# Mutational analysis of a minibinder against a bacterial transcriptional repressor

Target, a bacterial transcriptional repressor: MTRKTEQRSAIHEVLKAAEGPLSVPEILIRAQELVPGLGTATVYRNIKMAIKEGHLATVDVPGEPVRYEAAGQHHHHHFKCLACGKVYDIEGCFEALDRLAPRDYQVEGHELTLYGRCSACRTPSIF

Starting binder: NELLRRFRRLRPNLVVLDPRREVPTRLVAVVAARDRRGRHDYADILIRLADDAYALISLRMPGPDPAAVAERVLQ

Predicted starting complex, target first:
Amino acid sequence: MTRKTEQRSAIHEVLKAAEGPLSVPEILIRAQELVPGLGTATVYRNIKMAIKEGHLATVDVPGEPVRYEAAGQHHHHHFKCLACGKVYDIEGCFEALDRLAPRDYQVEGHELTLYGRCSACRTPSIF
Amino acid sequence: NELLRRFRRLRPNLVVLDPRREVPTRLVAVVAARDRRGRHDYADILIRLADDAYALISLRMPGPDPAAVAERVLQ
């Protein structure tokens, strides 16, 4: 197995296992556990190639740097924890949101982002 | 409010409905915005769900008019 193949596989495994889209720093930290010495430039290069190949997609979350996820996911929405900064995927169908547009507008798509405190940050854990 | 402060820095054209008027208004703001590449126009609708929780609804539409969208939301 080549070094390049190890690096690409590590990045894909990290994104596949994640509970939501990840930033480059988040990908790097987790992928370095699989491939020690992995660099930021290598992560960017692999992401760029994977997007071109159709394996990864970008995710725009307002107020965030660009994040990444595995391609081919169905329509989903996001929750950002304001305390820890993690972004989680939310499942659900929210087609009624299009009705918020004036009647003479064509809504071409919609995104929902929720902001709050995740369960880990909202309820302190005492063993 | 920390969420509004963050939004103002990232979306400097944010039109903010005054949350300090003590009117029980859930609508905080409606903004016309574009994606990072400038290819798509959005109406961003910010709604307060609780003291520390918000919803941002982004509707992709050509040439959004924030005032018209705000009127629709408030009805």
């Amino acid at each position: 197995m080549t070094r390049k193949t190890e690096q690409r596989s590590a990045i894909h495994e990290v994104l596949k296992a994640a509970e939501g889209p990840l930033s480059v720093p988040e990908i790097l930290i987790r992928a370095q556990e699989l491939v020690p010495g992995l660099g930021t430039a290598t992560v960017y290069r692999n992401i760029k190639m994977a997007i071109k190949e159709g394996h990864l997609a970008t995710v725009d979350v307002p107020g965030e740097p660009v994040r990444y996820e595995a391609a081919g996911q169905h329509h989903h929405h996001h929750f950002k924890c304001l305390a820890c900064g993690k972004v989680y995927d939310i499942e659900g169908c929210f087609e009624a949101l299009d009705r918020l547009a004036p009647r003479d507008y064509q809504v071409e798509g919609h995104e929902l982002t929720l902001y709050g405190r995740c369960s880990a940050c909202r309820t302190p854990s005492i063993f | 409010n920390e969420l509004l402060r963050r939004f103002r820095r990232l979306r400097p054209n944010l039109v903010v409905l005054d949350p300090r008027r003590e009117v029980p208004t859930r609508l905080v703001a409606v903004v016309a915005a574009r994606d990072r590449r400038g290819r798509h126009d959005y109406a961003d609708i910010l709604i307060r769900l609780a003291d520390d929780a918000y919803a941002l609804i982004s509707l992709r539409m050509p040439g959004p008019d924030p005032a018209a969208v705000a009127e629709r939301v408030l009805q």

All structures and binding effects described here were predicted by computation, not measured in the laboratory.

## Round 1

The starting binder received phenylalanine in place of Ala55, glutamine in place of Leu56 and aspartate in place of Leu59. Ala55 had grazed target residues 112–114, Leu56 had rested on target Pro62, and Leu59 on target Leu100 and Ala101. These mutations sharply lowered predicted affinity, and no reliable bound pose emerged. A charge against nonpolar residues was one plausible cause. The starting design remained the parent sequence, to be replaced only by an improved variant.

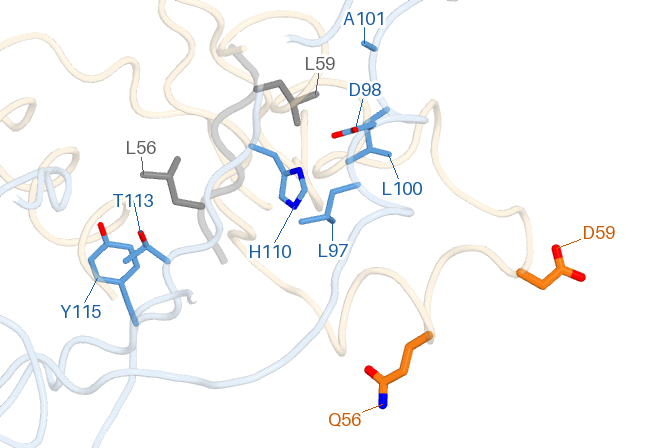
Binder Asp59 and Gln56, overlaid on the earlier pose near target Leu100, Ala101 and Thr113, with old side chains gray, new ones orange and target residues blue. These views use one predicted model apiece and draw its polar contacts as dashes; only those that persist from model to model count as bonds in the text.

## Round 2

The binder took leucine in place of Ile45, methionine in place of Arg60 and valine in place of Pro62. Ile45 had touched target Leu100, Arg60 had hydrogen-bonded to target Glu108 and Gly109, and Pro62 had made only glancing contact. Predicted binding was diminished. Leu45 hardly reached Leu100, and although Val62 bonded to the backbone of target Gln106, binder Gly63 lost its bond to target Tyr105. No single mutation could be blamed.

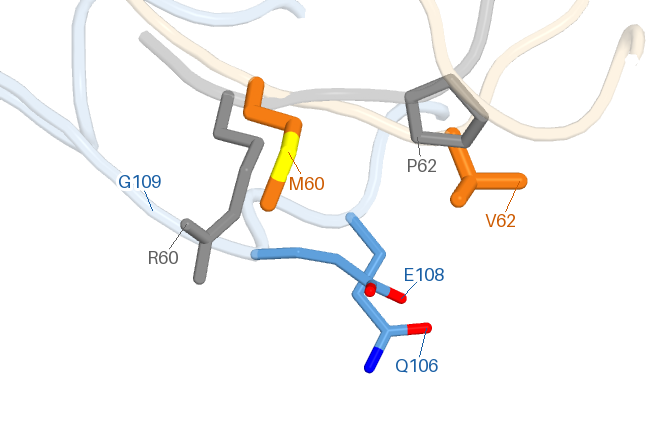
Binder Met60 and Val62 with target Gln106, Glu108 and Gly109.

## Round 3

Methionine was tried in place of binder Leu14, which had no stable contact with the target. Modelled binding persisted essentially unchanged. Met14 also stayed clear of the interface, and the loss of a bond from binder Arg60 to the backbone of target Glu108 had no evident cost.

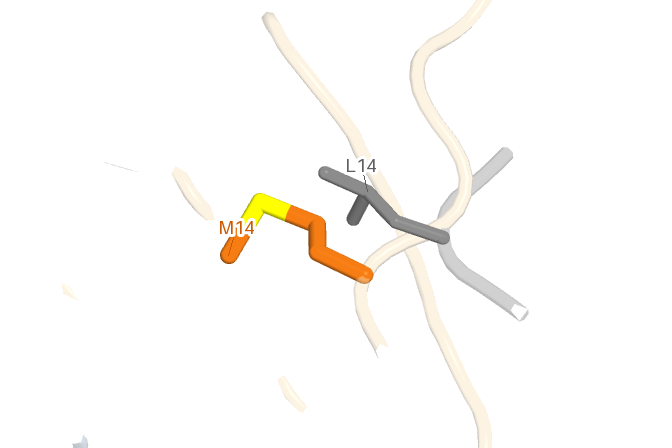
Methionine in place of binder Leu14, with no target residue near enough to draw.

## Round 4

Phenylalanine was put in place of Leu10, which lay in the binder's first helix against target Gly63. By the model's reckoning, the variant bound about as well as the parent sequence. The ring met the same glycine, apparently finding room but no new partner.

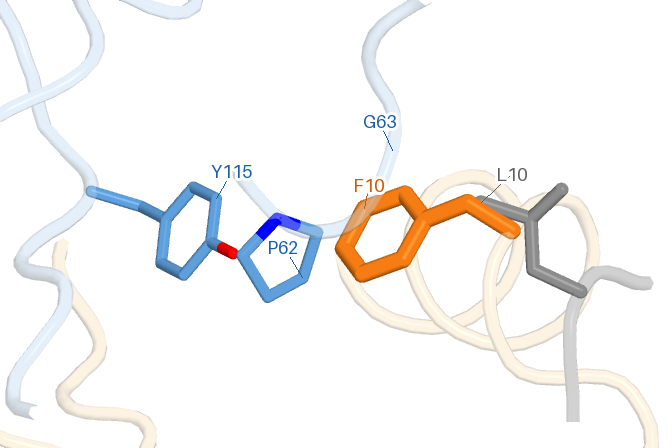
Binder Phe10 with target Pro62, Gly63 and Tyr115.

## Round 5

This round combined tyrosine in place of Arg36, asparagine in place of Ser58 and lysine in place of Arg60. Binder Arg36 had lain against target Asp60, while Ser58 and Arg60 had paired with the backbone at target Glu111, Glu108 and Gly109. The mutations lowered predicted affinity. The strand pairing survived, but Lys60 lacked arginine's additional bond to Glu108 and Tyr36 left the target. Removing a positive charge beside Asp60 may have contributed.

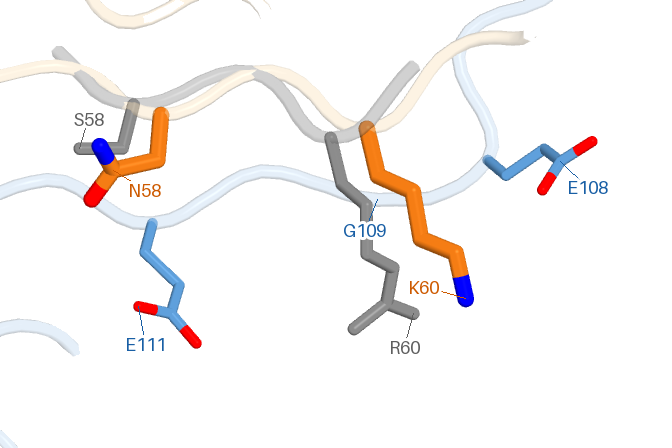
Binder Lys60 and Asn58 with target Glu108, Gly109 and Glu111.

## Round 6

The binder received tyrosine in place of Ile57, phenylalanine in place of Ala68 and tryptophan in place of Arg72. Ile57 had packed against target Leu97 and Leu100, Ala68 had brushed target Pro102, and Arg72 had contacted target Arg99 and Leu100. Predicted binding was greatly diminished, and the binder could not be placed with confidence. The aromatic rings may together have overfilled the space along the target helix.

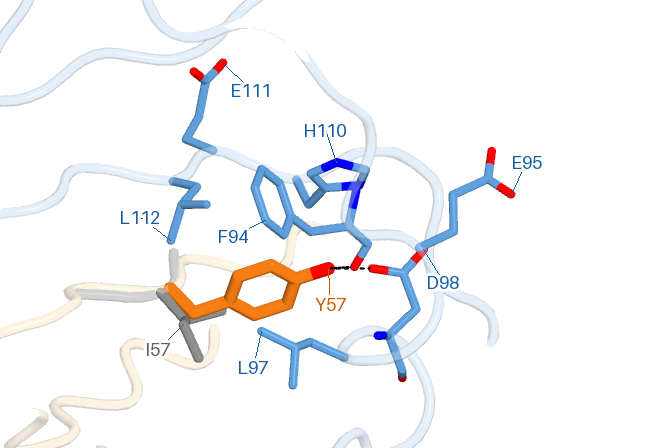
Binder Tyr57 with target residues including Phe94, Leu97 and Leu112.

## Round 7

Isoleucine alone was placed at the position of binder Pro62, which had skimmed target Tyr105, Gln106 and Glu108. Modelled binding weakened. Unlike proline, isoleucine has a backbone NH, and it bonded to Gln106 while packing against Glu108. However, binder Arg60 lost some of its hold on Glu108, and binder Gly63 its bond to Tyr105. As with valine, a branched side chain seemed to disturb its neighbours.

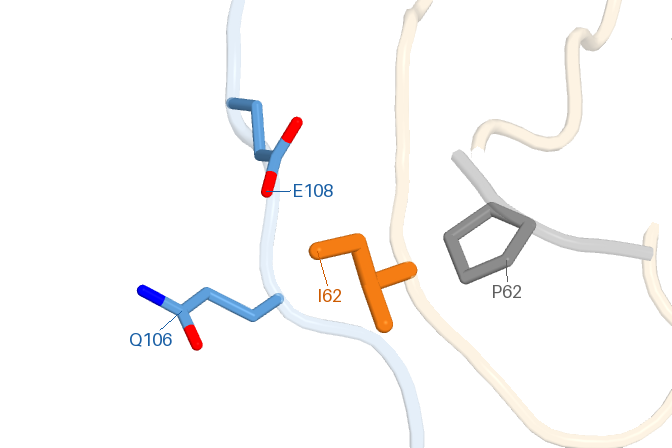
Binder Ile62 with target Gln106 and Glu108.

## Round 8

Histidine was introduced in place of Asp44, on the binder's third strand and without steady target contact. The model judged this variant a stronger binder, and it became the parent sequence. His44 only brushed target Pro62, while binder Arg72 gained contact with target Pro102 and binder Phe7 left target Tyr115. These shifts explained little, although removing a negative charge near an acidic target surface may have helped.

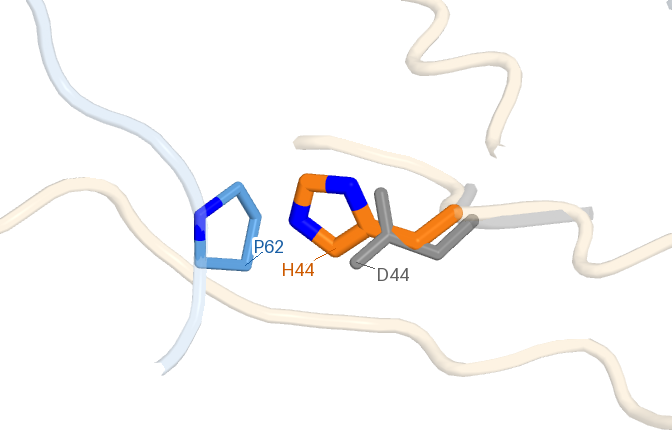
Binder His44 with target Pro62.

## Round 9

The binder took methionine in place of Leu14, away from the interface, and serine in place of Pro62, at its margin. The pair steeply lowered predicted affinity. Ser62 hydrogen-bonded to the backbone of target Gln106 and to target Glu108, but binder Arg6 and Arg36 lost salt bridges to target Glu64 and Asp60. Those distant losses may have outweighed the local gain.

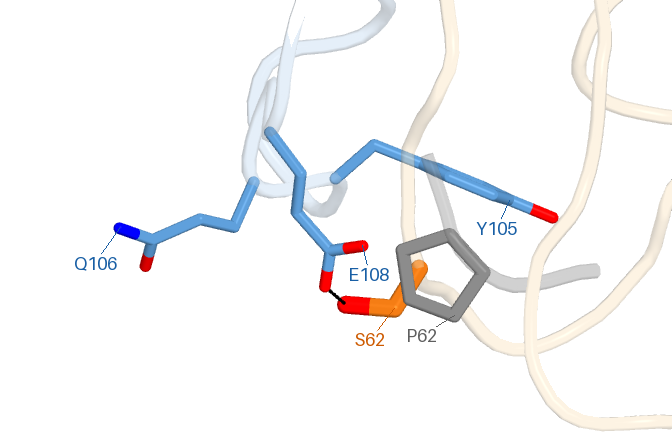
Binder Ser62 with target Tyr105, Gln106 and Glu108.

## Round 10

Histidine was examined in place of binder Arg60, which in the current parent sequence formed a salt bridge with target Glu108. Predicted binding was diminished. His60 kept the strand pairing and hydrogen-bonded to Glu108, but the salt bridge disappeared, as did the contact of binder Arg36 with target Asp60. In this background, the hydrogen bond appeared an incomplete replacement.

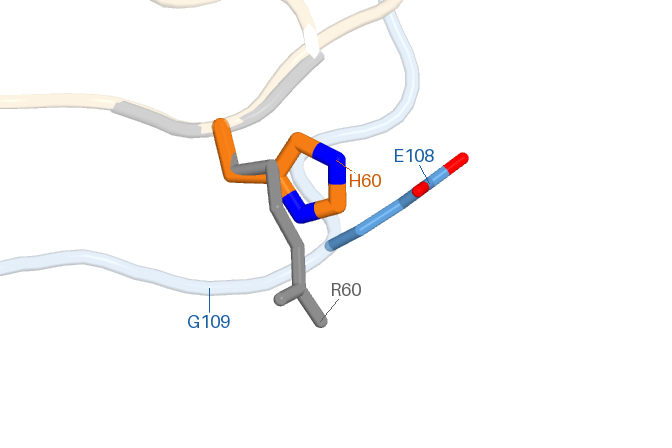
Binder His60 with target Glu108 and Gly109.

## Round 11

Histidine in place of Arg60, the partner of target Glu108, was now combined with asparagine in place of Leu27, a binder loop residue clear of the target. Modelled binding strengthened, and both mutations were carried forward. His60 behaved as before, so the comparison with round 10 pointed to Asn27, which itself made no steady contact. Its effect was presumably indirect: binder Leu10 gained packing against target Pro62 and Tyr115 and a backbone bond to target Gly63, while binder Leu3 and Arg6 lost contacts.

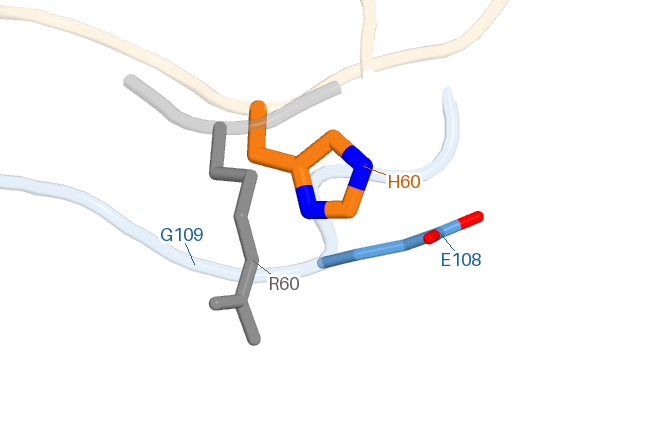
Histidine in place of binder Arg60, beside target Glu108 and Gly109.

## Round 12

The binder received asparagine in place of Leu56, which had covered target Pro62, and serine in place of Met61, which had lain against target Ala101 and Tyr105. By the model's reckoning, the variant bound far more weakly than the parent sequence. Asn56 retained its backbone bond to target Thr113, but both it and binder Leu10 lost Pro62, and Ser61 scarcely reached the target. Strand pairing evidently needed support from nonpolar packing.

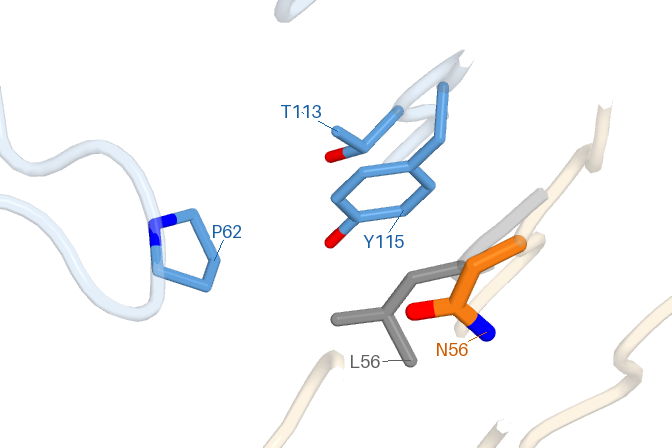
Binder Asn56 with target Pro62, Thr113 and Tyr115.

## Round 13

Asparagine in place of Ile45 was paired with lysine in place of Arg72. Both original binder residues had touched target Leu100, and Arg72 had also bonded to the backbone of target Arg99. The mutations markedly lowered predicted affinity. Lys72 moved to target Pro102 and formed a salt bridge with target Asp104, while Asn45 made no lasting contact. Uncovering Leu100 was a likely cost, though binder His60 and Met61 also lost contacts.

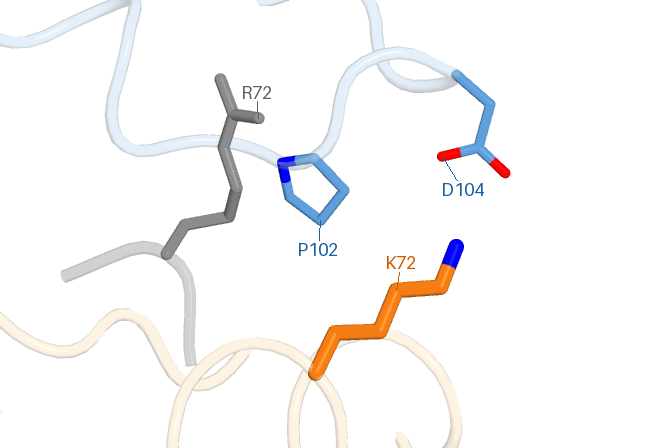
Binder Lys72 with target Pro102 and Asp104, the old binder overlaid on the new pose.

## Round 14

Leucine was examined in place of binder Ala55, which had lightly touched target Leu112, Thr113 and Leu114. Predicted binding was greatly diminished, even though Leu55 packed against both leucines. The contacts alone did not explain this, but extra bulk may have strained the closely paired strands, a reading consistent with Phe55 in round 1.

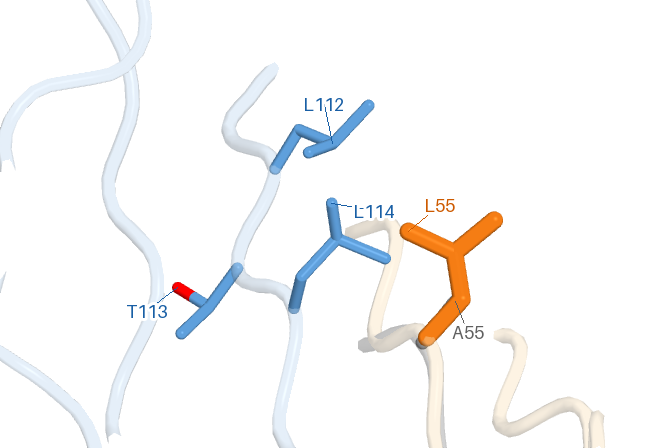
Binder Leu55 with target Leu112, Thr113 and Leu114.

## Round 15

The binder took tyrosine in place of Arg11, arginine in place of His60 and leucine in place of Val73. Arg11 had formed salt bridges with target Asp60 and Glu111 and touched target Pro62; His60 had bonded to target Glu108, and Val73 had met target Leu100. Modelled binding remained about the same, so the parent sequence was kept. Tyr11 retained only the Pro62 contact, Arg60 regained its salt bridge, and Leu73 stayed on Leu100. Gains and losses may have cancelled.

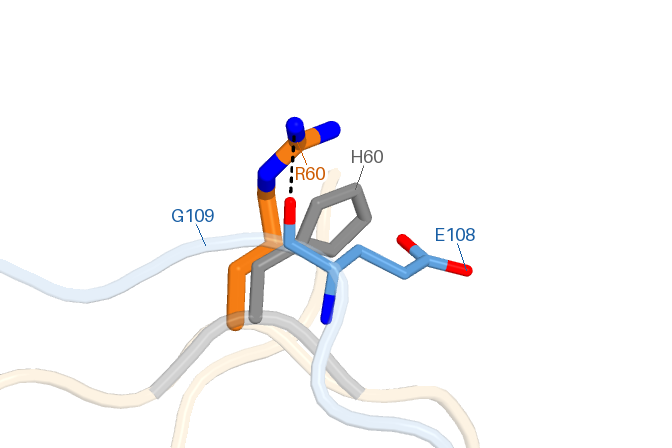
Arginine in place of binder His60, beside target Glu108 and Gly109.

## Round 16

This round introduced alanine in place of Leu56, leucine in place of Ile57 and glutamate in place of Arg72. Binder Leu56 had covered target Pro62, and the other two had flanked target Leu100. The model rated the variant a much weaker binder. Ala56 fell short of Pro62, Leu57 exchanged Leu100 for target Leu112, and binder Ile45 also left Leu100. Although Glu72 still touched Leu100, thinner packing at both sites probably mattered.

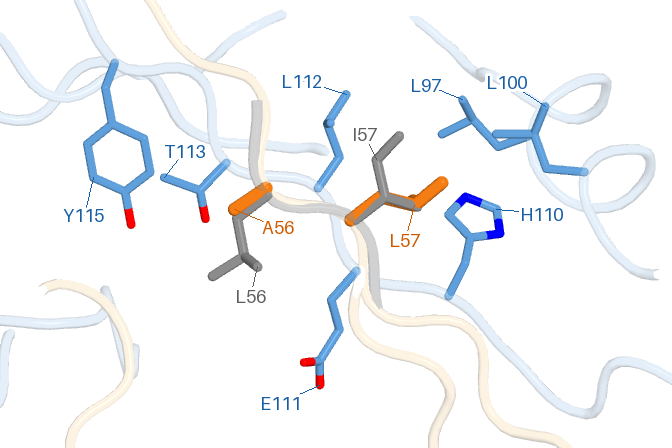
Binder Leu57 and Ala56 with target residues including Leu97, Leu100, Leu112 and Thr113.

## Round 17

The binder received alanine in place of Leu59 and phenylalanine in place of Met61. Leu59 had nestled among target Leu100, Ala101 and His110, and Met61 against Ala101 and target Tyr105. The mutations sharply lowered predicted affinity. Phe61 kept methionine's partners and added target Val107, whereas Ala59 made only faint contact and binder Val73 lost Leu100. The space vacated by Leu59 was the likelier cause.

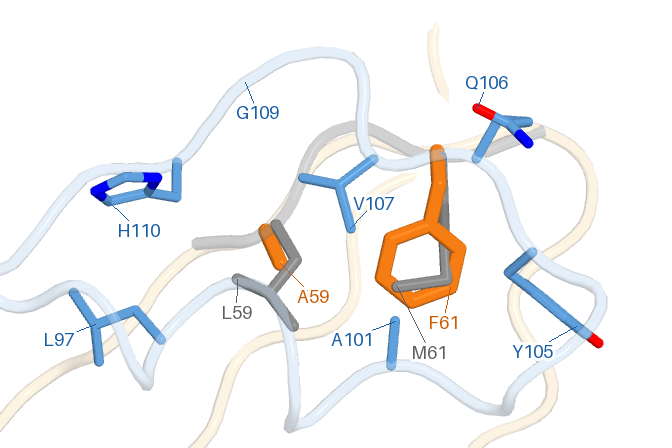
Binder Phe61 and Ala59 with target residues including Ala101, Tyr105, Val107 and His110.

## Round 18

Glutamine in place of both Leu10 and Leu59 was examined with leucine in place of Tyr54. Binder Leu10 had contacted target Pro62, Gly63 and Tyr115; Tyr54, target Leu82 and Tyr115; and Leu59, the patch around target Leu100. Predicted binding was severely diminished, with no dependable pose. Polar amides presumably suited these nonpolar sites poorly, although the mutations could not be separated.

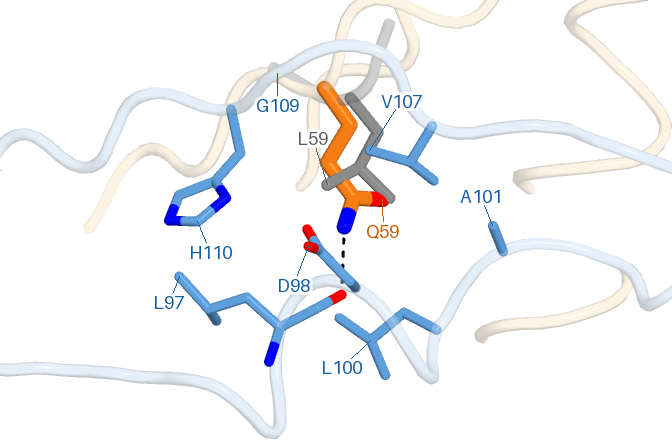
Binder Gln59 with target residues including Leu100, Ala101 and His110.

## Round 19

The binder took methionine in place of Leu14, aspartate in place of Arg26 and serine in place of Pro62. Only Pro62 had touched the target, and only lightly. Modelled binding strengthened, and all three mutations were retained. Ser62 again bonded to target Gln106 and Glu108, and binder Pro64 and Asp65 now engaged target Tyr105 instead of binder Gly63. Met14 and Asp26 stayed off the interface. Since Met14 with Ser62 had fared badly in round 9, the outcome apparently depended on Asp26, on the inherited Asn27 and His60, or on their combination.

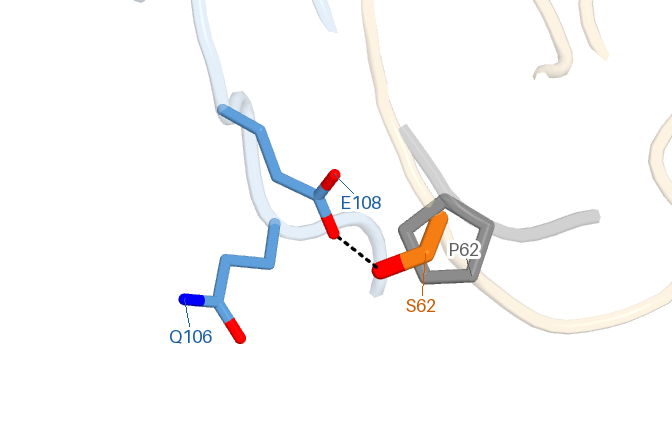
Binder Ser62 with target Gln106 and Glu108.

## The resulting design

The round 19 variant was the best overall: NELLRRFRRLRPNMVVLDPRREVPTDNVAVVAARDRRGRHDYAHILIRLADDAYALISLHMSGPDPAAVAERVLQ

It carried Met14, Asp26, Asn27, His44, His60 and Ser62, and was predicted to bind far better than the starting design, with a confidently modelled interface.

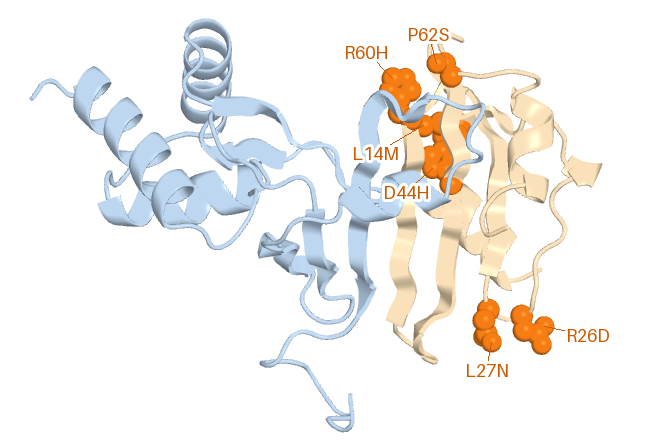
The final complex, with the target pale blue, the binder pale orange and side chains that differ from the start as orange spheres.

## What the target required of a binder

The predictions favored a binder strand, residues 54–62, paired backbone to backbone with target residues 106–115 and supported by nonpolar packing. Binder Ile45, Ile57, Leu59 and Val73 covered the target helix around Leu100; Leu10 and Leu56 covered target Pro62; and Tyr54 and Met61 met target Tyr115 and Tyr105. Polar or shortened replacements at these positions accompanied large predicted losses, though always alongside other mutations. Position 55 favored a small side chain, and bulky aromatics at 57, 68 and 72 together were disfavored.

At the margins, the best design set Arg11 against target Asp60 and Glu111, Asp52 against target Arg117, and Arg72 against target Asp104. Near target Glu108, the predictions favored His60 and Ser62 only in a suitable background, and disfavored branched nonpolar residues at 62. Every predicted improvement included a mutation with little or no target contact, suggesting that the binder was best refined around its nonpolar contacts while these were left intact.